Substitutions in a nanobody against a TfoX/Sxy family protein

The target is a TfoX/Sxy family protein from Actinomycetes, possibly a single domain of it: MELLDRVRTLLPDAEEKRMFGGVSFMVEGAMAVAVGPDGLMVRVDRAERESLLDRPGVAEQRMGERVMGGWVRVDAGALAEDAVLREWVGRVVA

The starting binder is a nanobody (VHH): QVQLQESGGGSVQAGGSLRLSCVASGSISSIARMDWYRQAPGKQRELVAGIIGNGSTNYGDFVKGRFTISRDNAKNTVYLQMDSLKPEDTAVYYCAAKDVDDDGGLYEYWGHGTQVTVSS

Here is the predicted structure of the unmutated complex.
């Protein structure tokens, strides 16, 4: 099952918008997760971002030279297990 | 806050070329979508070309390989190279950007437009 379909299963009620080369999932009127060919862009608590970047397959999301402090990018390879994907997606609905 | 400023419009004979530029002031995210739209008098605004953060592009059907969008991230600039221009390409061309902030807010920015006139 492709990553997009797996995220749809986890966010069945979220509005989808195709905006940034993939599918963005809206939660309470704000973009929360975006699914692209290479993985996820996930909104995170700014206070947790530094520790989350230590996980394998997790990288900064940048705005030119500036880091987007409320987001991380998670490689598709790091999301192979359903439990891992559920944890990442669960952050935006908690 | 982002402001978009178009340049490069003008008058040209059919078959000619123009290069439009759009400079973004302020910060645009690495995933931001940048578009060129056009609007002729009495017509709806229509997408000409778009480019996303990973470099993928798309074009309106009427372009038929005549236009090329490109992006210079170091200069915060998006270009539209327009070749083989036709009188039907006469319009105001607008730069637009769609982006997202750290709280998931979506933003849409528009330039003021630049006139392109193609005479037969």
């Amino acid at each position: 099952m492709e990553l997009l379909d797996r995220v749809r299963t986890l966010l069945p009620d979220a509005e989808e918008k195709r905006m940034f080369g993939g599918v963005s999932f809206m939660v309470e009127g704000a973009m929360a997760v975006a699914v692209g060919p290479d993985g996820l862009m996930v909104r995170v608590d700014r206070a947790e971002r530094e520790s989350l970047l230590d996980r394998p397959g997790v990288a900064e999301q940048r705005m030119g030279e500036r880091v987007m402090g409320g987001w991380v990018r998670v490689d598709a390879g790091a999301l192979a297990e359903d439990a891992v994907l559920r944890e990442w997606v669960g952050r935006v609905v908690a | 806050q982002v402001q978009l400023q178009e340049s490069g419009g003008g008058s040209v004979q059919a078959g000619g070329s123009l290069r439009l530029s759009c400079v973004a002031s302020g910060s645009i995210s690495s995933i931001a979508r940048m578009d060129w739209y056009r609007q002729a008098p009495g017509k709806q605004r229509e997408l000409v070309a778009g480019i996303i953060g990973n470099g993928s592009t798309n074009y309106g059907d009427f372009v038929k390989g005549r236009f090329t969008i490109s992006r210079d991230n170091a200069k915060n600039t998006v270009y539209l190279q327009m070749d083989s221009l036709k009188p039907e390409d006469t319009a105001v061309y607008y730069c637009a950007a769609k982006d997202v902030d750290d709280d998931g807010g979506l933003y849409e920015y528009w330039g003021h437009g630049t006139q392109v006139t193609v005479s037969s």

The site combines strand residues of the target (K17, R18, M19, M26, A30, M31, M41, R43, W71), loop residues (F20, G21, M63, G64, R66, M68, G69, G70) and the helical R46. The starting nanobody meets it mainly through CDR3. Binder K98, V100 and L106, with I52 from CDR2, lie against the target's F20 and nearby methionines. Binder D102 and D103 pair with target R46, while the main chain at binder positions 101, 103 and 104 hydrogen-bonds to target W71, R43 and M31, respectively.

All structures and binding changes here are computed, not measured. Numbering runs sequentially along each chain, without an antibody scheme. Substitutions are always in the binder, and each design is built on and compared with the parent, the best design so far.

Modeling suggests that with A32V+R33Y the binder retains about the same affinity. Both CDR1 positions start out only grazing the target. V32 now rests against the target's M63 and G64, and Y33 against F20 and M63, while binder K98 and V100 gain contact with target F20 and W71. The extra contact brings no clear benefit, and the starting design remains the parent.

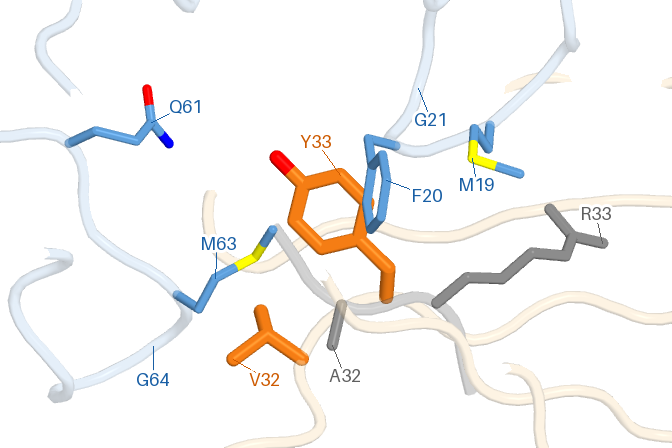
A32V+R33Y near target M19, F20, M63 and G64, with old side chains gray, new ones orange and target residues blue. The close-ups each come from a single predicted structure, whose polar contacts are dashed; a bond that most other predictions lack is treated as absent in the text.

For D103Y, the predicted result is a gain in binding over the parent. This CDR3 position gives up its salt bridge to target R46 and keeps its backbone hydrogen bond to R43. Tyrosine makes no steady new contact, so the contacts do not explain the gain, though the bridge is evidently dispensable. D103Y is carried forward.

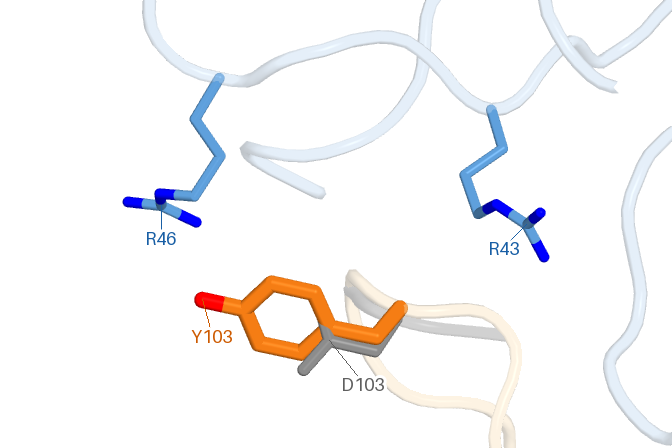
D103Y with target R43 and R46.

L106F is predicted to weaken binding. The CDR3 leucine nestles among the target's M19, F20, M26 and M31, whereas phenylalanine reaches K17 and M19 and leaves the others. Binder V100 gains a backbone hydrogen bond to target R66, but Y103 loses its bond to R43. In this parent, the ring seems to shift the loop unfavorably, and leucine stays.

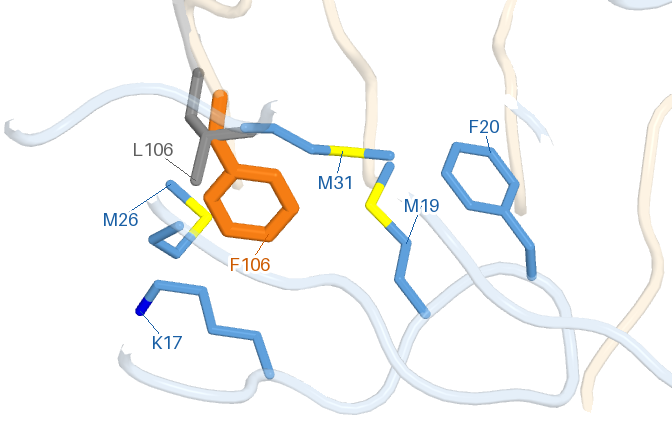
L106F with target K17, M19, F20, M26 and M31.

Relative to the parent, A32Y+Y103F makes the predicted interaction far weaker, and the nanobody can no longer be placed reliably. In the parent, A32 sits against target F20 and M63, and Y103 bonds to R43 through its backbone. Tyrosine may be too large for position 32, but the lost hydroxyl at 103 is not tested separately.

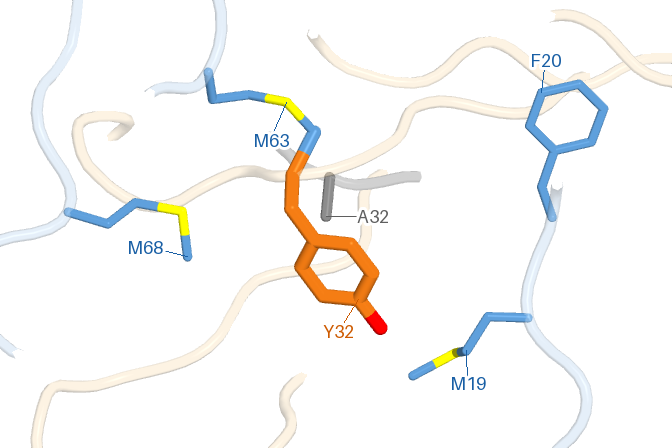
A32Y with target M19, F20, M63 and M68.

Honestly, K98F+V100W+D102Y looks like a large step backward in the model, with no dependable bound arrangement. In the parent, K98 brushes target M19 and F20, V100 lies against F20 and M31, and D102 pairs with R46 while hydrogen-bonding to the backbone of G69 and G70. Crowding by the new aromatics and loss of the carboxylate are both plausible causes.

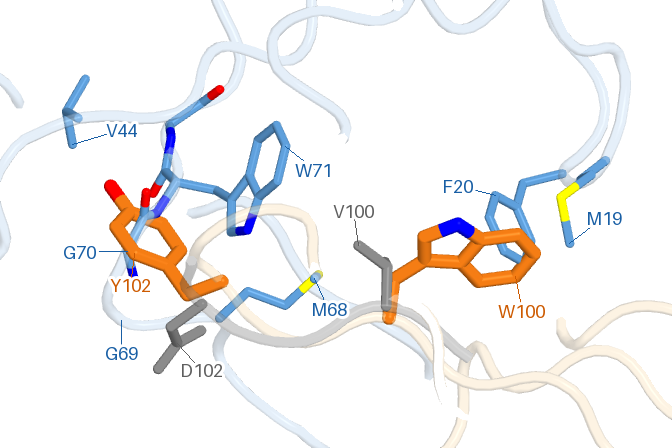
V100W and D102Y laid onto the parent's pose, near target F20, G69, G70 and W71.

Modeling suggests that with R33E+G53P the binder gains affinity. E33 keeps the arginine's contact with target F20 and adds a hydrogen bond to its backbone. In CDR2, G53 has no steady partner, whereas P53 lies against target M63. An acid may suit this arginine-rich site, and proline may stiffen the loop, but their contributions cannot be separated. Both enter the parent.

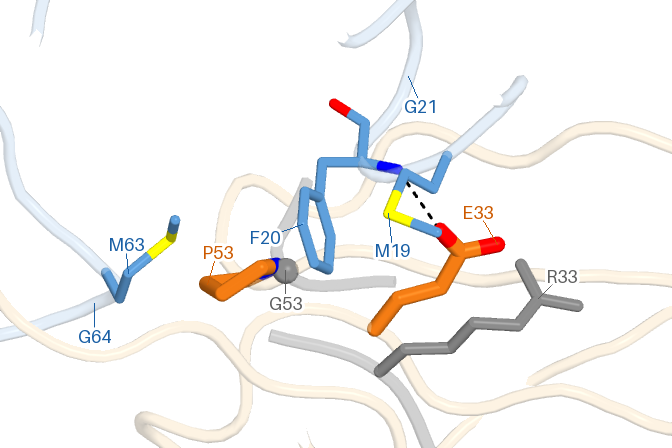
R33E+G53P with target M19, F20, M63 and G64.

For D99S+L106I, the predicted result is a loss of binding. In this parent, CDR3's D99 forms a salt bridge with target R66, while serine merely skims F20. Isoleucine at 106 keeps target M19, F20 and M31 but loses the leucine's reach to K17 and M26. Either loss could matter, and new contact between binder K98 and target F20 does not compensate.

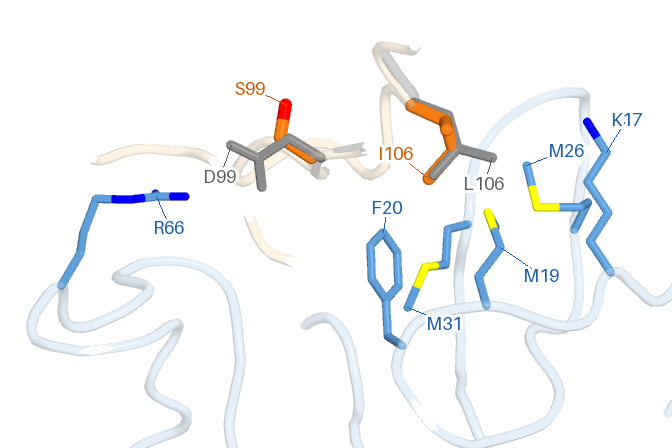
D99S+L106I with target K17, M19, F20, M26, M31 and R66.

N58F is predicted to leave binding essentially unchanged. The CDR2 asparagine has no steady contact, and the ring settles against target G21. That small added patch appears tolerated without being useful by itself, so the parent keeps N58.

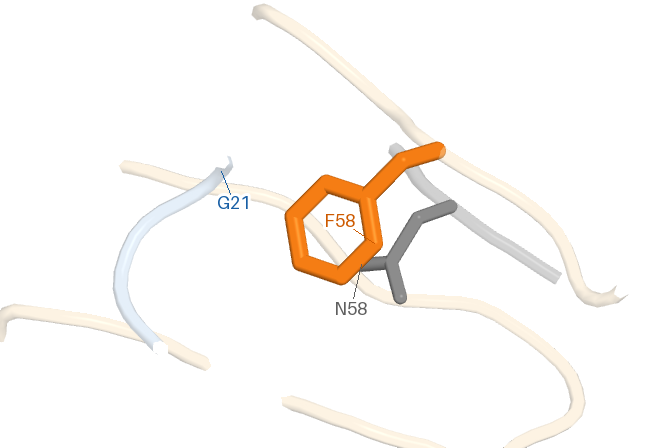
N58F with target G21.

Relative to the parent, I52L makes the predicted interaction neither clearly stronger nor weaker. Both side chains lean on target F20, suggesting that this CDR2 position accepts either branching pattern in a medium-sized hydrophobe. I52 stays.

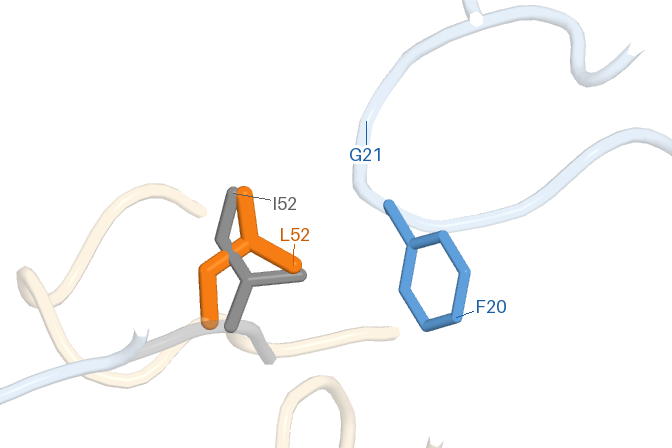
I52L with target F20 and G21.

G104A looks like a major setback for predicted binding, leaving no reliable placement on the target. The parent's G104 makes a main-chain hydrogen bond with the backbone of target M31. Such a close approach may leave no room for even a methyl group, or CDR3 may need backbone angles that only glycine adopts easily.

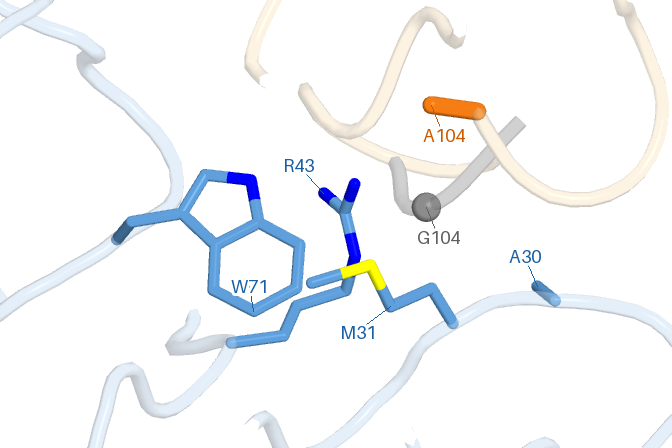
G104A with target A30, M31, R43 and W71.

Modeling suggests that with D99E the binder loses affinity. The charge is preserved, yet the salt bridge to target R66 disappears and glutamate finds no steady partner. The bridge apparently depends on the shorter reach of aspartate.

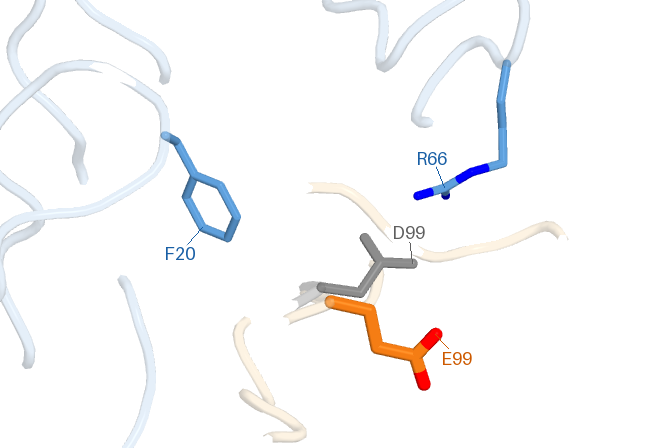
D99E with target F20 and R66.

For D99G, the computed result is weaker binding than the parent's. Glycine cannot pair with target R66 and only brushes F20. Since shortening and lengthening the side chain both cost the bridge, that interaction is the likely reason to keep D99.

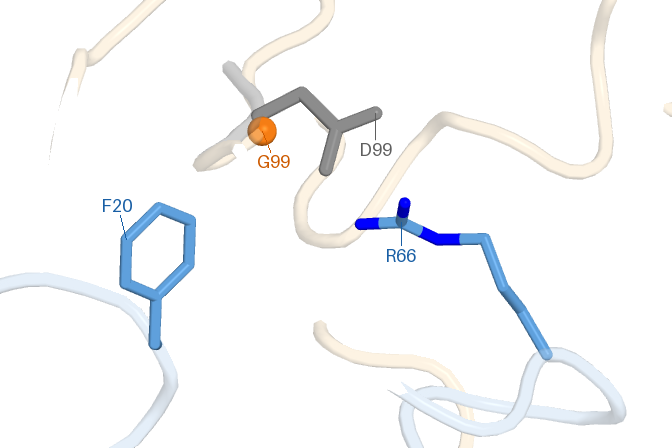
D99G with target F20 and R66.

D102W+L106Q is predicted to weaken binding severely, and no trustworthy complex emerges. Tryptophan removes the carboxylate that engages target R46, G69 and G70, while glutamine puts a polar amide where leucine meets the methionine-rich patch. Either mismatch could be responsible.

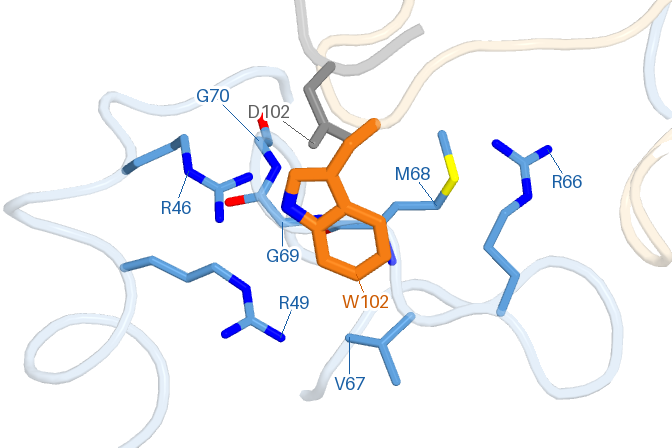
D102W laid onto the parent's pose, near target R46, M68, G69 and G70.

Relative to the parent, G104P+L106D makes the modeled interaction much weaker, with the bound position left uncertain. Proline has no backbone NH and restricts the chain where glycine bonds to target M31. Aspartate brings a charge to the largely nonpolar surface that L106 covers. Both look chemically unsuitable, though this design cannot apportion the loss.

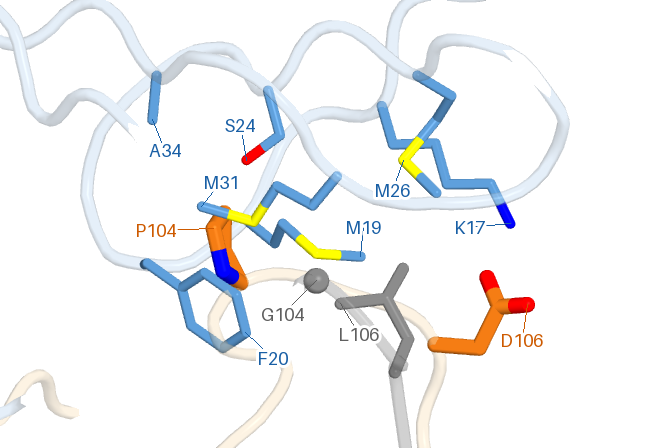
G104P+L106D laid onto the parent's pose, near target M19, F20, M26 and M31.

D102A+Y103A looks like a step backward in predicted binding. A102 loses the salt bridge to target R46 and the hydrogen bonds to G69 and G70, keeping only glancing contacts. A103 preserves the backbone bond to R43, and binder framework residue L47 picks up target R18. The contacts point toward the missing carboxylate, but removing the tyrosine may also contribute.

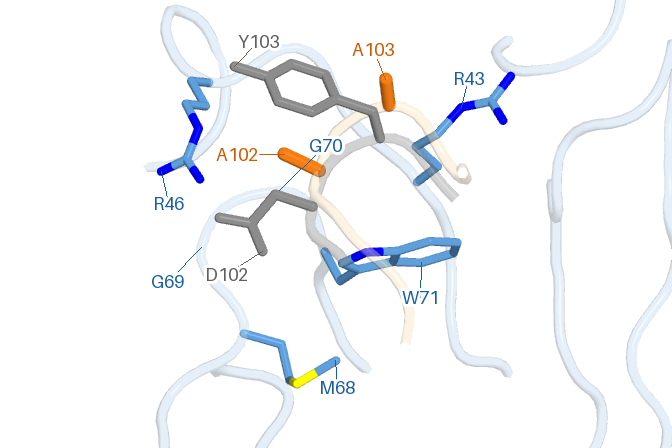
D102A+Y103A with target R43, R46, G69, G70 and W71.

Modeling suggests that with S29R+D102T the binder loses a great deal of affinity. CDR1 position 29 stays marginal, trading light contact with target M63 and G64 for a light touch on E65. T102 touches and hydrogen-bonds to target R46, but lacks the charge pairing and the hold on G69 and G70. Binder L106 also slips off target M31. A hydroxyl seems a poor stand-in for the carboxylate, although R29 may share the blame.

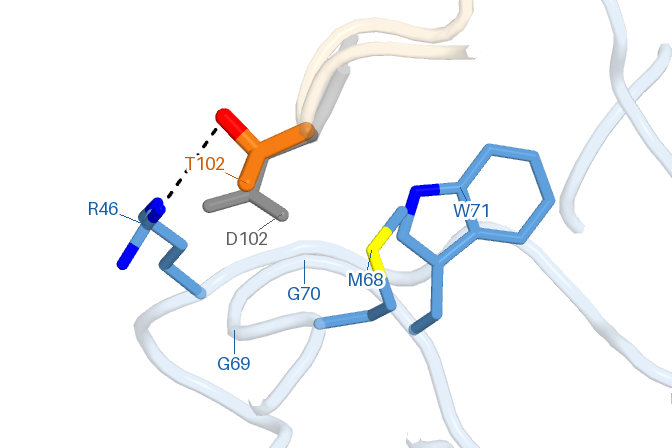
D102T with target R46, G69, G70 and W71.

For E33Y+D99N, the predicted result is a large loss of binding. Y33 contacts target F20 and M63 but forfeits the hydrogen bond to the F20 backbone, and neutral N99 loses the bridge to R66. The binder's S30 also loses its backbone bond to target R66, A32 leaves F20, and P53 leaves M63. Removing both acids appears to loosen the neighboring loops as well.

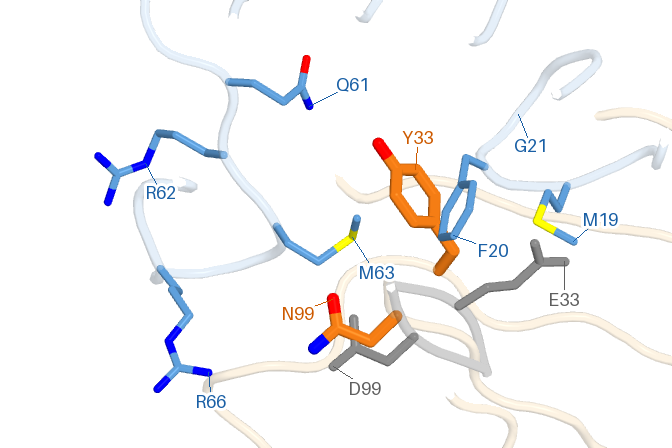
E33Y+D99N with target F20, M63 and R66.

D101N is predicted to weaken binding. Both residues make the same backbone hydrogen bond to target W71, so direct contacts do not explain the difference. The charge might help at longer range near the target's arginines, or help shape CDR3. D101 stays.

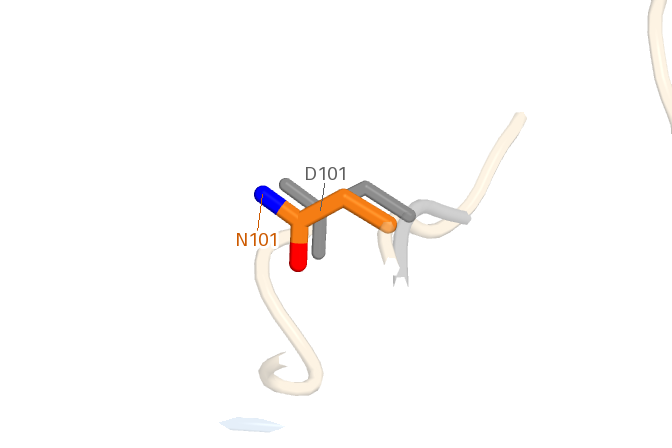
D101N, with no target residue close enough to be drawn.

Relative to the parent, I31K+N58F+L106F makes the predicted interaction stronger. In CDR1, K31 grazes target M63 and R66, where isoleucine has no steady contact. F58 now lies against F20 as well as G21. F106 keeps K17, M19 and M31 while giving up F20 and M26. Binder K98 gains a hydrogen bond to the backbone of target R18, whereas S30 loses its bond to R66 and A32 leaves F20 and M63.

Alone, N58F is neutral and L106F is unfavorable in an earlier parent, so context seems to matter. Perhaps F58 covers the F20 surface that position 106 vacates, but no single substitution can be credited. All three are kept.

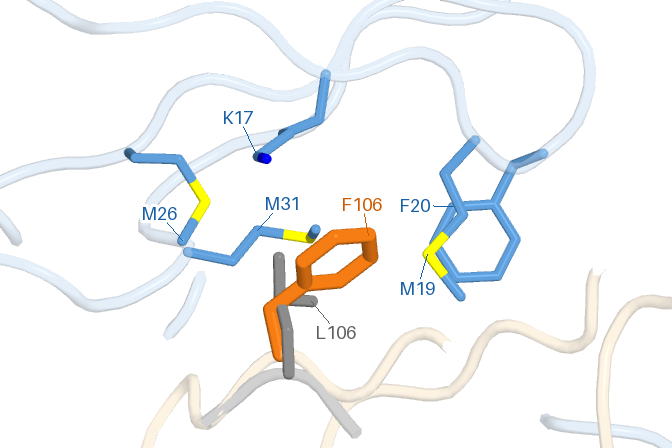
L106F with target K17, M19, F20, M26 and M31.

This last design is the best of the run. It carries I31K+R33E+G53P+N58F+D103Y+L106F, has a confidently modeled interface, and is predicted to bind far better than the start. Its sequence is: QVQLQESGGGSVQAGGSLRLSCVASGSISSKAEMDWYRQAPGKQRELVAGIIPNGSTFYGDFVKGRFTISRDNAKNTVYLQMDSLKPEDTAVYYCAAKDVDDYGGFYEYWGHGTQVTVSS

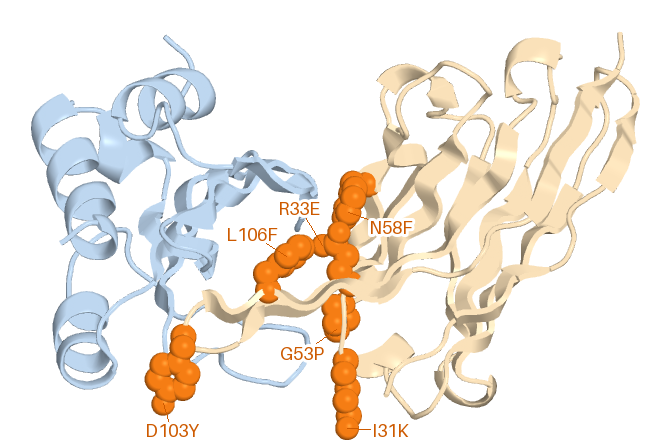
The final complex, with the target pale blue, the binder pale orange and side chains that differ from the start as orange spheres.

The predictions favor a binder that covers the target's F20 and methionines with nonpolar side chains and meets its arginines with precisely placed acids. CDR3 carries most of the interface. It does best with aspartate at 99 for target R66, aspartate at 102 for R46 and the G69–G70 backbone, and glycine at 104 against M31. Aspartate is also preferred to asparagine at 101, and tyrosine to aspartate at 103, for reasons the contacts leave open. V100 supplies a compact hydrophobe against target F20, M31 and W71, and K98 reaches R18 and M19. Position 106 favors leucine or, in the final combination, phenylalanine.

Outside CDR3, the models favor E33 at the target's F20 backbone together with P53 against M63, isoleucine or leucine at 52, and F58 in company with K31 and F106. They argue against replacing G104 or changing the length or charge of the aspartate at 99. Designs that remove D102, make 106 polar or crowd CDR3 with several new aromatics also fare poorly, though each of those changes is seen only in combination.